A site that mixes exposed hydrophobic side chains with lysines and free backbone groups poses a double problem: a binder must cover the nonpolar surface while offering partners to the polar groups it takes out of water. The target here, a DUF4219 domain-containing protein from Mesangiospermae, presented such a site to a nanobody. All structures were predicted, and every judgement of binding was computed from them rather than measured.

The target sequence was: MASPVFTGENYQAWAVKMTSFLEGHDLWETVEDDYEVAPLPDNPTMNQIKLHKERTTRRAKAKSCLYAAVSPTIFTRIMKCDSTKAIWDFLKEEYEGDEKIRGMKVLNLLREFERQ

The starting nanobody was: EVQLVESGGGVVQPGGSLRLSCAASGFTFRDYTMYWYRQAAGIERELIASIFTDGDTAYVDSVKGRFTISRDNSENTMYLQMNSLRAEDTGLYYCAAVHLGDGGDDVPEFYWGQGTLVTVSS

Predicted structure:
């Protein structure tokens, strides 16, 4: 699926690769939006049954891809998320900020070095 | 109790072929999505192929058209047929298994194998 496996480092690079992979397999919709699969009504039509199965299958595949694209440590943090969107939003909120903080630390160290 | 055992690795020349196997026990194999990963020296482990419970497959671009993942649920075994091997395919190859759970309190399960070494060299 996505490569390399996300270990908590380089979130932006991983997210770009993972987004491209999911788009290439027609799965990004399940992650980008709050992708819900309505329950089948009583006496559903053949088309309603087909659509429900297609949406359920796509959601399951996207979730499998996300589980497979993270380290075991990160898997334990996401395994109880309710949806593929919840998984994605959690990873972004937890790890995108770390890259921003790390970038500011590097910039601050460069400023300190330049003042020596 | 859960075991994933890879086999079939070895030394092969560029352009050659190998077939890897992943023998599984301790879980209901047909209910798990199965994966192959590889890890070259100094690089994070990468997912290269998957086979879902419905038999559908997915590959990363670097192996698409050269590698084929398959499963035999009656033998609890997953395979990776690797053709047109290149030096950059050298590494440890791991299988993994994921069960998504059915919602509610049923949490997903994820298991790794120990790896089999593939060396592509002239």
């Amino acid at each position: 699926m996505a490569s390399p496996v996300f270990t908590g480092e380089n979130y932006q690079a991983w997210a770009v690769k993972m987004t491209s992979f999911l788009e290439g397999h027609d799965l990004w919709e399940t992650v980008e939006d709050d992708y819900e699969v309505a329950p089948l009504p009583d006496n559903p039509t053949m088309n309603q049954i087909k659509l429900h199965k297609e949406r359920t299958t796509r959601r399951a595949k996207a979730k499998s891809c996300l589980y497979a694209a993270v380290s075991p440590t990160i898997f334990t943090r996401i395994m109880k998320c309710d949806s593929t969107k919840a998984i994605w939003d959690f990873l972004k909120e937890e790890y995108e900020g770390d890259e921003k903080i790390r970038g500011m630390k590097v910039l601050n160290l460069l400023r300190e070095f330049e003042r020596q | 109790e859960v075991q994933l055992v890879e086999s079939g690795g070895g030394v092969v020349q560029p352009g050659g072929s190998l077939r890897l196997s992943c023998a599984a026990s301790g879980f209901t194999f047909r209910d798990y999505t199965m994966y192959w990963y590889r890890q070259a020296a100094g690089i994070e482990r990468e997912l290269i192929a998957s086979i879902f419970t419905d038999g559908d497959t997915a590959y990363v671009d670097s192996v698409k058209g050269r590698f084929t993942i398959s499963r035999d649920n009656s033998e609890n075994t997953m395979y990776l047929q690797m053709n047109s091997l290149r030096a950059e395919d050298t590494g440890l190859y791991y299988c993994a298994a994921v069960h998504l759970g059915d919602g509610g309190d049923d949490v997903p399960e994820f298991y790794w194998g120990q790896g089999t070494l593939v060396t592509v060299s002239s």

Residues were numbered sequentially along each chain, not by an antibody scheme. Each variant was compared with its parent, the best design up to that point.

The first variant combined F52Y and D54G in CDR2, where F52 lay against target K61 and C65 and D54 formed a salt bridge with the same lysine. Computed binding went down sharply, and no reliable pose emerged. Losing the charge pair or adding a hydroxyl to a packed ring could each have been responsible.

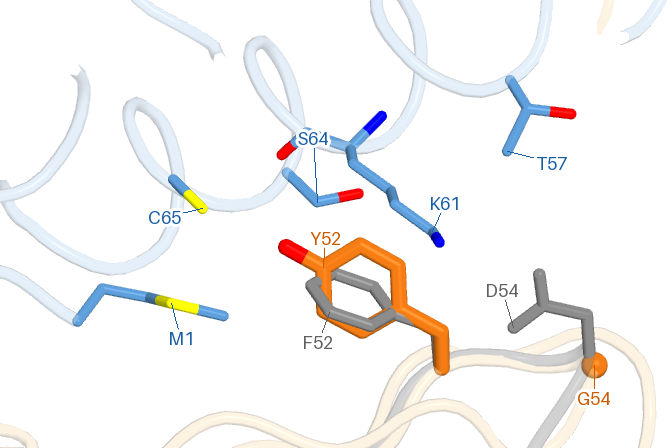
F52Y and D54G are overlaid on the parent's pose near target K61, S64 and C65, with old side chains gray, new ones orange and target residues blue. Only one of the repeated predictions is pictured each time, with dashes for its possible hydrogen bonds; a bond that most other predictions lack is treated as absent in the text.

S50I and F52Q changed a serine with no lasting target contact and the ring that rested on target K61 and C65. The modelled interface deteriorated severely, leaving the nanobody's placement uncertain. Polar glutamine was plausibly a poor substitute for phenylalanine, although the isoleucine may also have contributed.

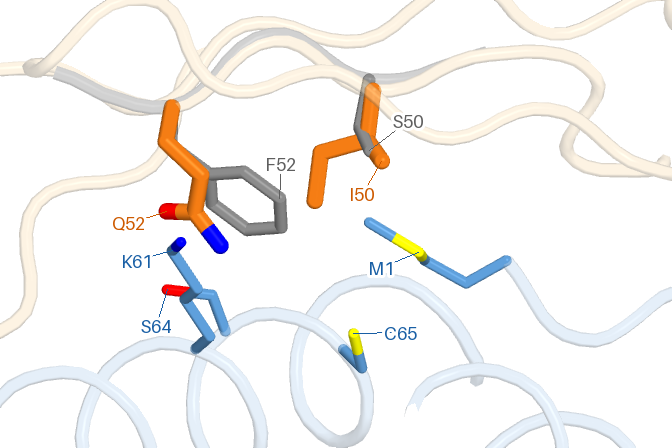
F52Q and S50I are superimposed on the parent's pose beside target M1, K61, S64 and C65.

T57S in CDR2 and E109V in CDR3 altered two binder residues that had no steady partner on the target. The modelled interface improved, and this variant became the parent. Neither new residue engaged the target consistently, so the contacts did not explain the gain.

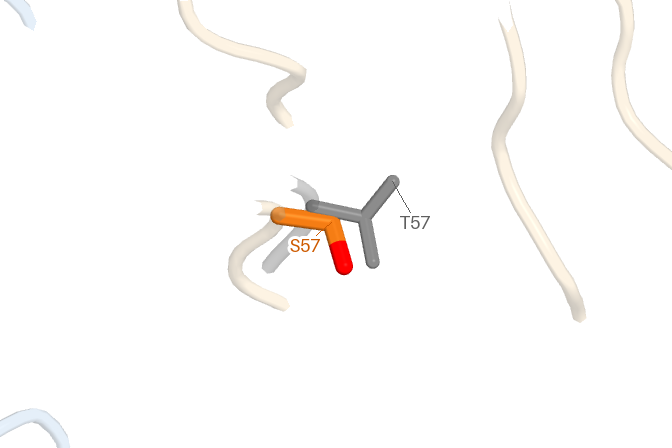
The binder's T57S edit is shown, with no target residue near enough to draw.

T33N in CDR1 was paired with F52R. In the parent, T33 touched target S64, and F52 spanned target K61, S64 and C65. Computed binding fell steeply, and the complex could not be modelled with confidence. Arginine may have been repelled by the target lysine, but its effect was not separated from that of T33N.

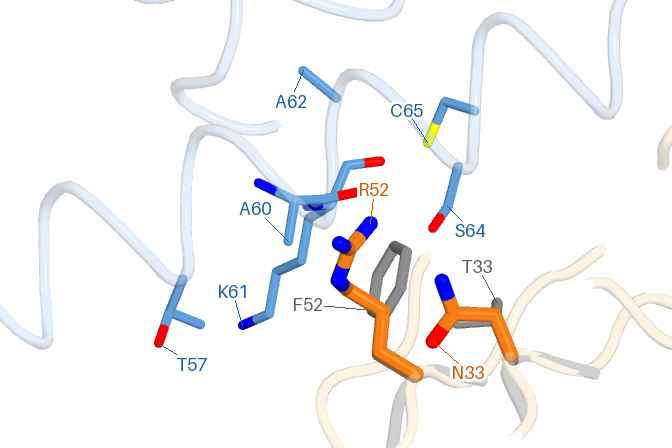
F52R and T33N are laid onto the parent's pose near target A60, K61, S64 and C65.

Y59K changed a CDR2 residue whose backbone hydrogen-bonded to target H25, while F110Y changed a CDR3 ring seated on target Y67, A68 and F75. A large deterioration of the modelled interface followed. K59 kept the backbone bond, whereas Y110 hydrogen-bonded to the backbone of target V70 and lay against P72 and F75; binder E44 also lost target T7. The new hydroxyl may have drawn the ring out of a better packing position, though a cost from Y59K remained possible.

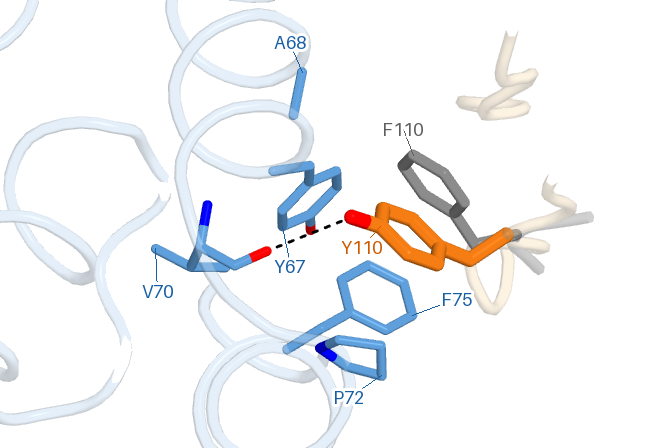
F110Y is shown among target Y67, A68, V70, P72 and F75.

A58Y and L100Y put tyrosines in place of a CDR2 alanine touching target H25 and a CDR3 leucine touching target A60 and Y67. Computed binding dropped far below the parent's, with no dependable pose. Either ring might have been too large for the available space.

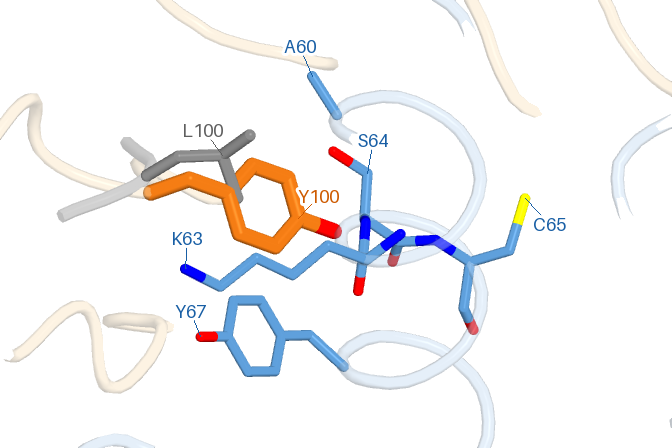
L100Y is overlaid on the parent's pose beside target A60, K63, S64 and Y67.

L100F replaced the same leucine, next to target A60 and Y67, and came with V109T at a position lacking steady contact. The modelled interface deteriorated greatly, and the new contacts could not be assigned. Phenylalanine preserves hydrophobicity, so any penalty at position 100 more likely came from size or shape.

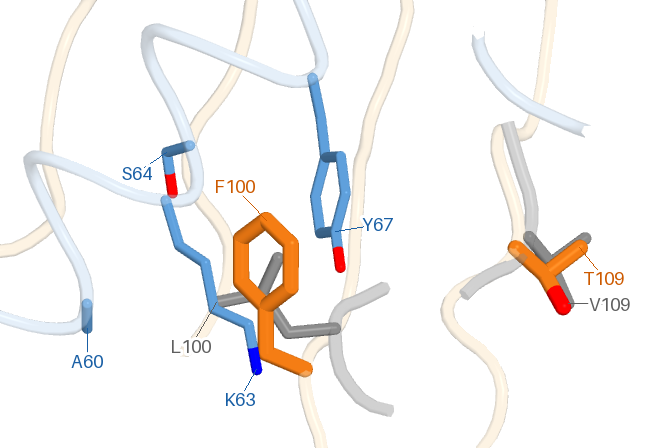
The L100F and V109T variant is shown near target A60, K63, S64 and Y67.

Another variant joined L100F to D102R, which replaced a CDR3 aspartate that made no regular contact with the target. Computed binding again went down heavily, without a trustworthy pose. The same result with a different companion edit pointed toward L100F, perhaps because a rigid ring fitted the target helix less well than a branched leucine.

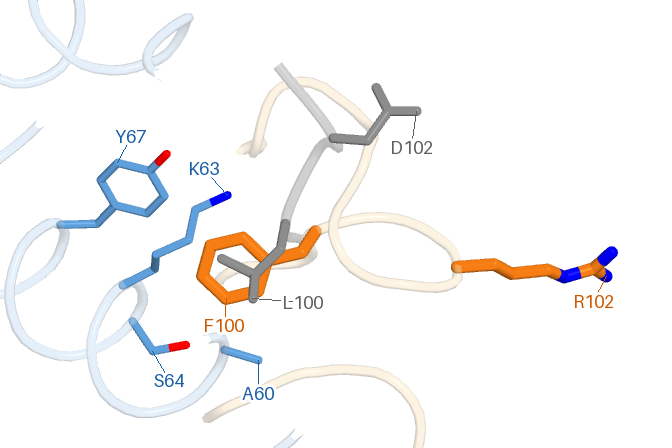
The L100F and D102R variant is shown with target A60, K63, S64 and Y67.

V98A and D102L, both in CDR3, shortened a valine that grazed target Y67 and replaced the unengaged aspartate. Computed binding went down. A98 had no stable contact, L102 only brushed target A60 and K63, and binder E44 and V107 lost target T7 and K80, respectively. The leucine's marginal contacts apparently did not make up for the packing lost.

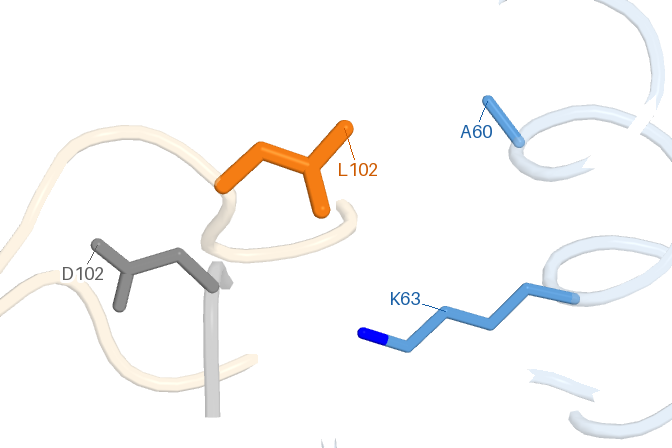
D102L is shown beside target A60 and K63.

F52G removed the ring lying across target K61, S64 and C65, and G103R added a long side chain where CDR3 skimmed target K80, C81 and D82. The modelled interface deteriorated sharply, and no pose was convincing. Loss of the ring's packing was a likely cause, although replacing glycine could also have distorted CDR3.

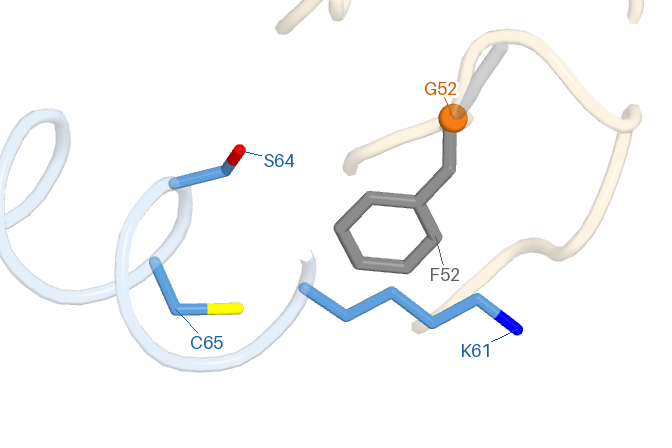
F52G is superimposed on the parent's pose against target K61, S64 and C65.

L100F and F110I edited two binder residues that shared target Y67, with L100 also touching A60 and F110 also touching A68 and F75. There was a large fall in computed binding, and the arrangement of the complex became uncertain. This matched the earlier L100F variants and therefore said little about isoleucine at position 110.

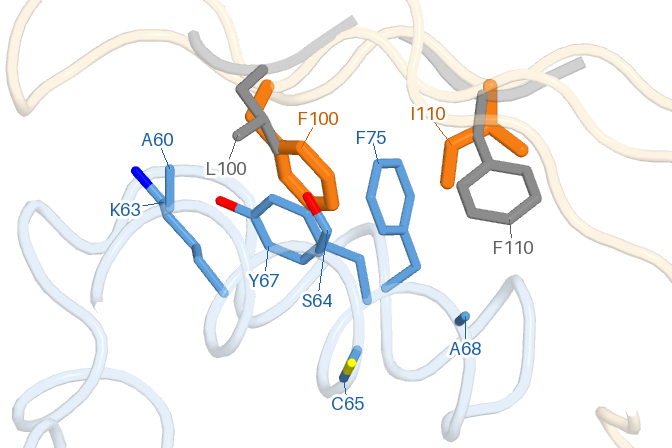
L100F and F110I are laid onto the parent's pose near target A60, K63, Y67, A68 and F75.

A58M and V107Y enlarged the alanine beside target H25 and the CDR3 valine resting on target M79 and K80. Computed binding went up, and both edits were carried forward. M58 reached target F21 and L27 as well as H25, and Y107 retained the valine's partners, although binder F52 lost target C65. Flexible methionine plausibly filled a hydrophobic patch beyond alanine's reach, but the tyrosine may have shared in the gain.

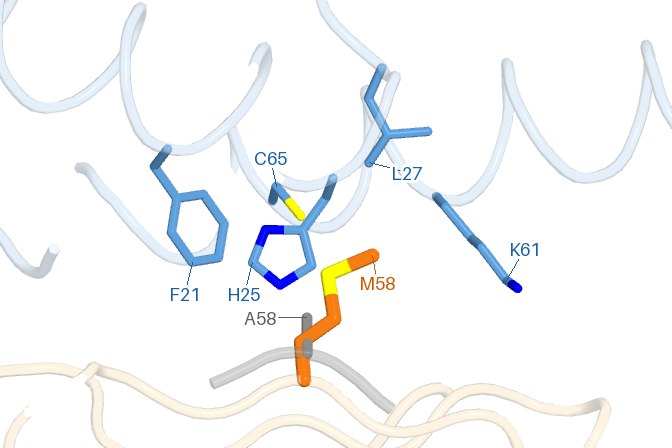
A58M is shown with target F21, H25, L27, K61 and C65.

In this new parent, F52 touched target K61 and S64 and Y107 touched target M79 and K80; the edits were F52R and Y107Q. The modelled interface deteriorated drastically. The nanobody adopted a different pose, in which R52 hydrogen-bonded to the backbone of target V70 and leaned on P72, while Q107 had no consistent partner. Exchanging both aromatic rings for polar side chains probably removed support for the original orientation.

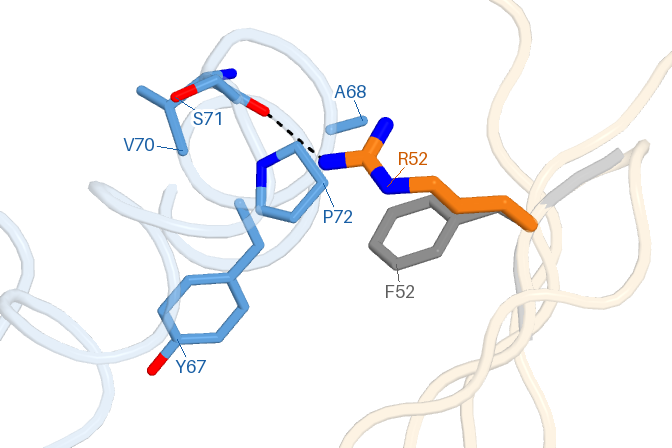
F52R is shown near target A68, V70, S71 and P72, with the parent laid onto the new pose.

Y35F removed the hydroxyl from a CDR1 tyrosine that hydrogen-bonded to the backbone of target S64 and packed against A68. It came with S57T, restoring the starting residue at a binder position without steady contact. The modelled interface improved, making this variant the parent. F35 lay against target S64 and A68, binder T57 remained unengaged, and M58 lost target F21. The hydrogen bond was evidently dispensable, perhaps because it had not repaid the cost of burying a hydroxyl, though neither edit was tested alone.

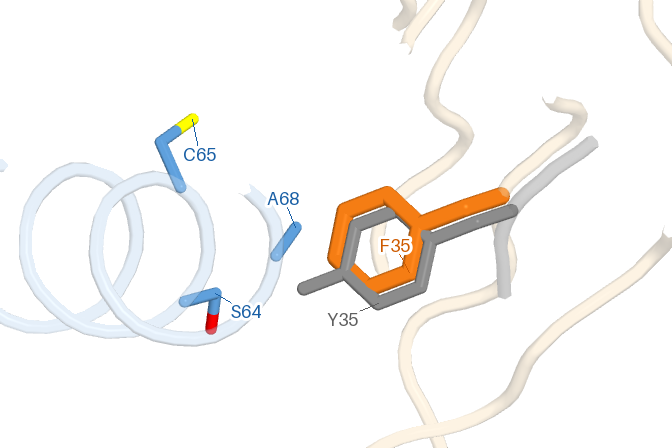
Y35F is shown beside target S64, C65 and A68.

D54E lengthened the acid paired with target K61, and V109S replaced a valine in light contact with target F75. Computed binding declined. E54 kept the salt bridge and S109 still grazed F75. Elsewhere, binder L47 gained a backbone hydrogen bond with target S3 and M58 reached target F21 and C65, but F110 lost target Y67 and A68. That loss of CDR3 packing may have outweighed the additions.

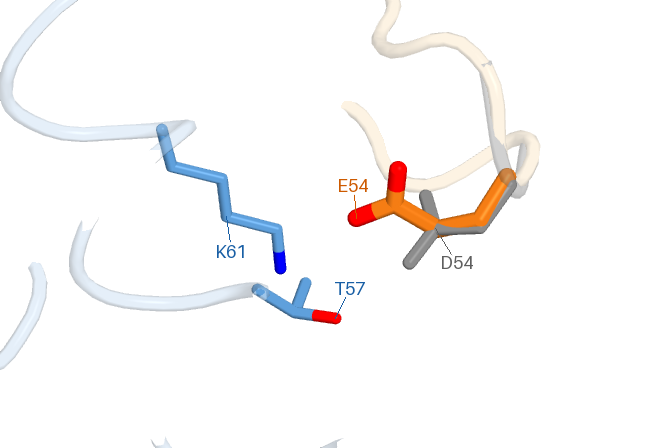
D54E is shown near target T57 and K61.

M58F and F110W introduced bulkier side chains where methionine touched target H25 and L27 and phenylalanine touched target Y67, A68 and F75. The modelled interface deteriorated, and the parent was retained. F58 met target F21, H25 and C65, W110 kept the old partners, and binder T33 gained a hydrogen bond to target S64. However, F35 lost that serine, and framework Y37 lost both its packing on target V5 and its hydrogen bond to the A68 backbone. The added bulk may have eased these residues away from the target.

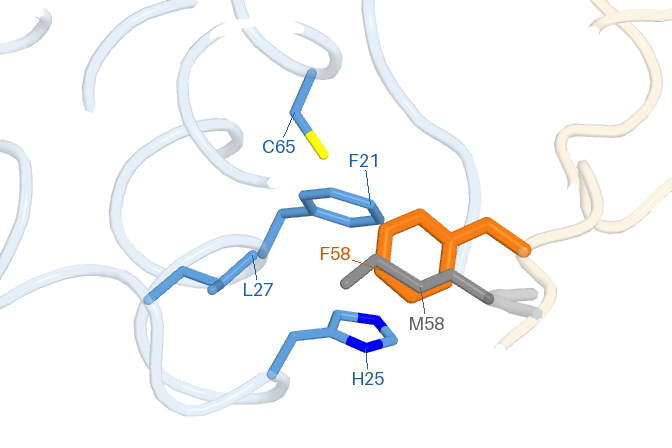
M58F is shown among target F21, H25, L27 and C65.

The best design overall was the variant produced by Y35F and S57T, which differed from the start by Y35F, A58M, V107Y and E109V. Its interface was confidently predicted, and its computed binding stood far above that of the starting nanobody.

Its sequence was: EVQLVESGGGVVQPGGSLRLSCAASGFTFRDYTMFWYRQAAGIERELIASIFTDGDTMYVDSVKGRFTISRDNSENTMYLQMNSLRAEDTGLYYCAAVHLGDGGDDYPVFYWGQGTLVTVSS

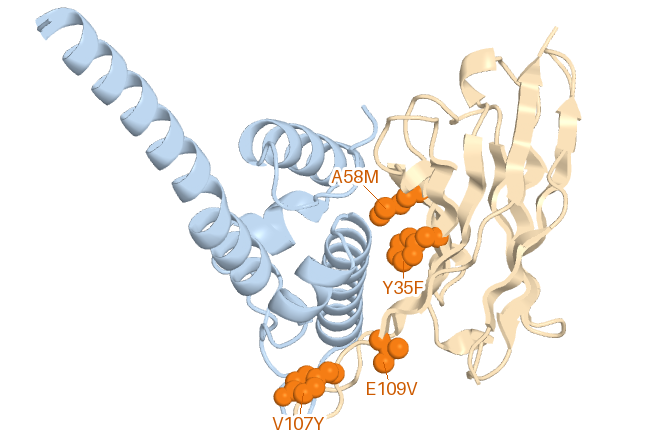
The whole final complex is shown with the target pale blue, the binder pale orange and the side chains that differ from the start as orange spheres.

Taken together, the predictions favored closely fitted hydrophobic side chains over the target helices, supported by specific polar contacts. In CDR2, this meant F52 against target K61 and C65, the acids D54 and D56 paired with that lysine, and a flexible M58 against target H25 and L27. In CDR1, the nonpolar ring of F35 suited target S64 and A68. In CDR3, the preferred arrangement gathered V98, L100, P108 and F110 around target Y67, with the latter two also covering F75, and set Y107 on target M79 and K80. The framework held the target's N-terminal loop through Y37, E44, R45, E46 and V60, including a backbone hydrogen bond from R45 to target V5.

The predictions disfavored every variant that replaced binder F52 or F110, put an aromatic ring at position 100 or 58, or removed or lengthened the acid at position 54. Because edits came in pairs, the repeated results at positions 52 and 100 gave the firmest guidance. Computed binding was best served by keeping that central packing intact while adjusting the side chains around it.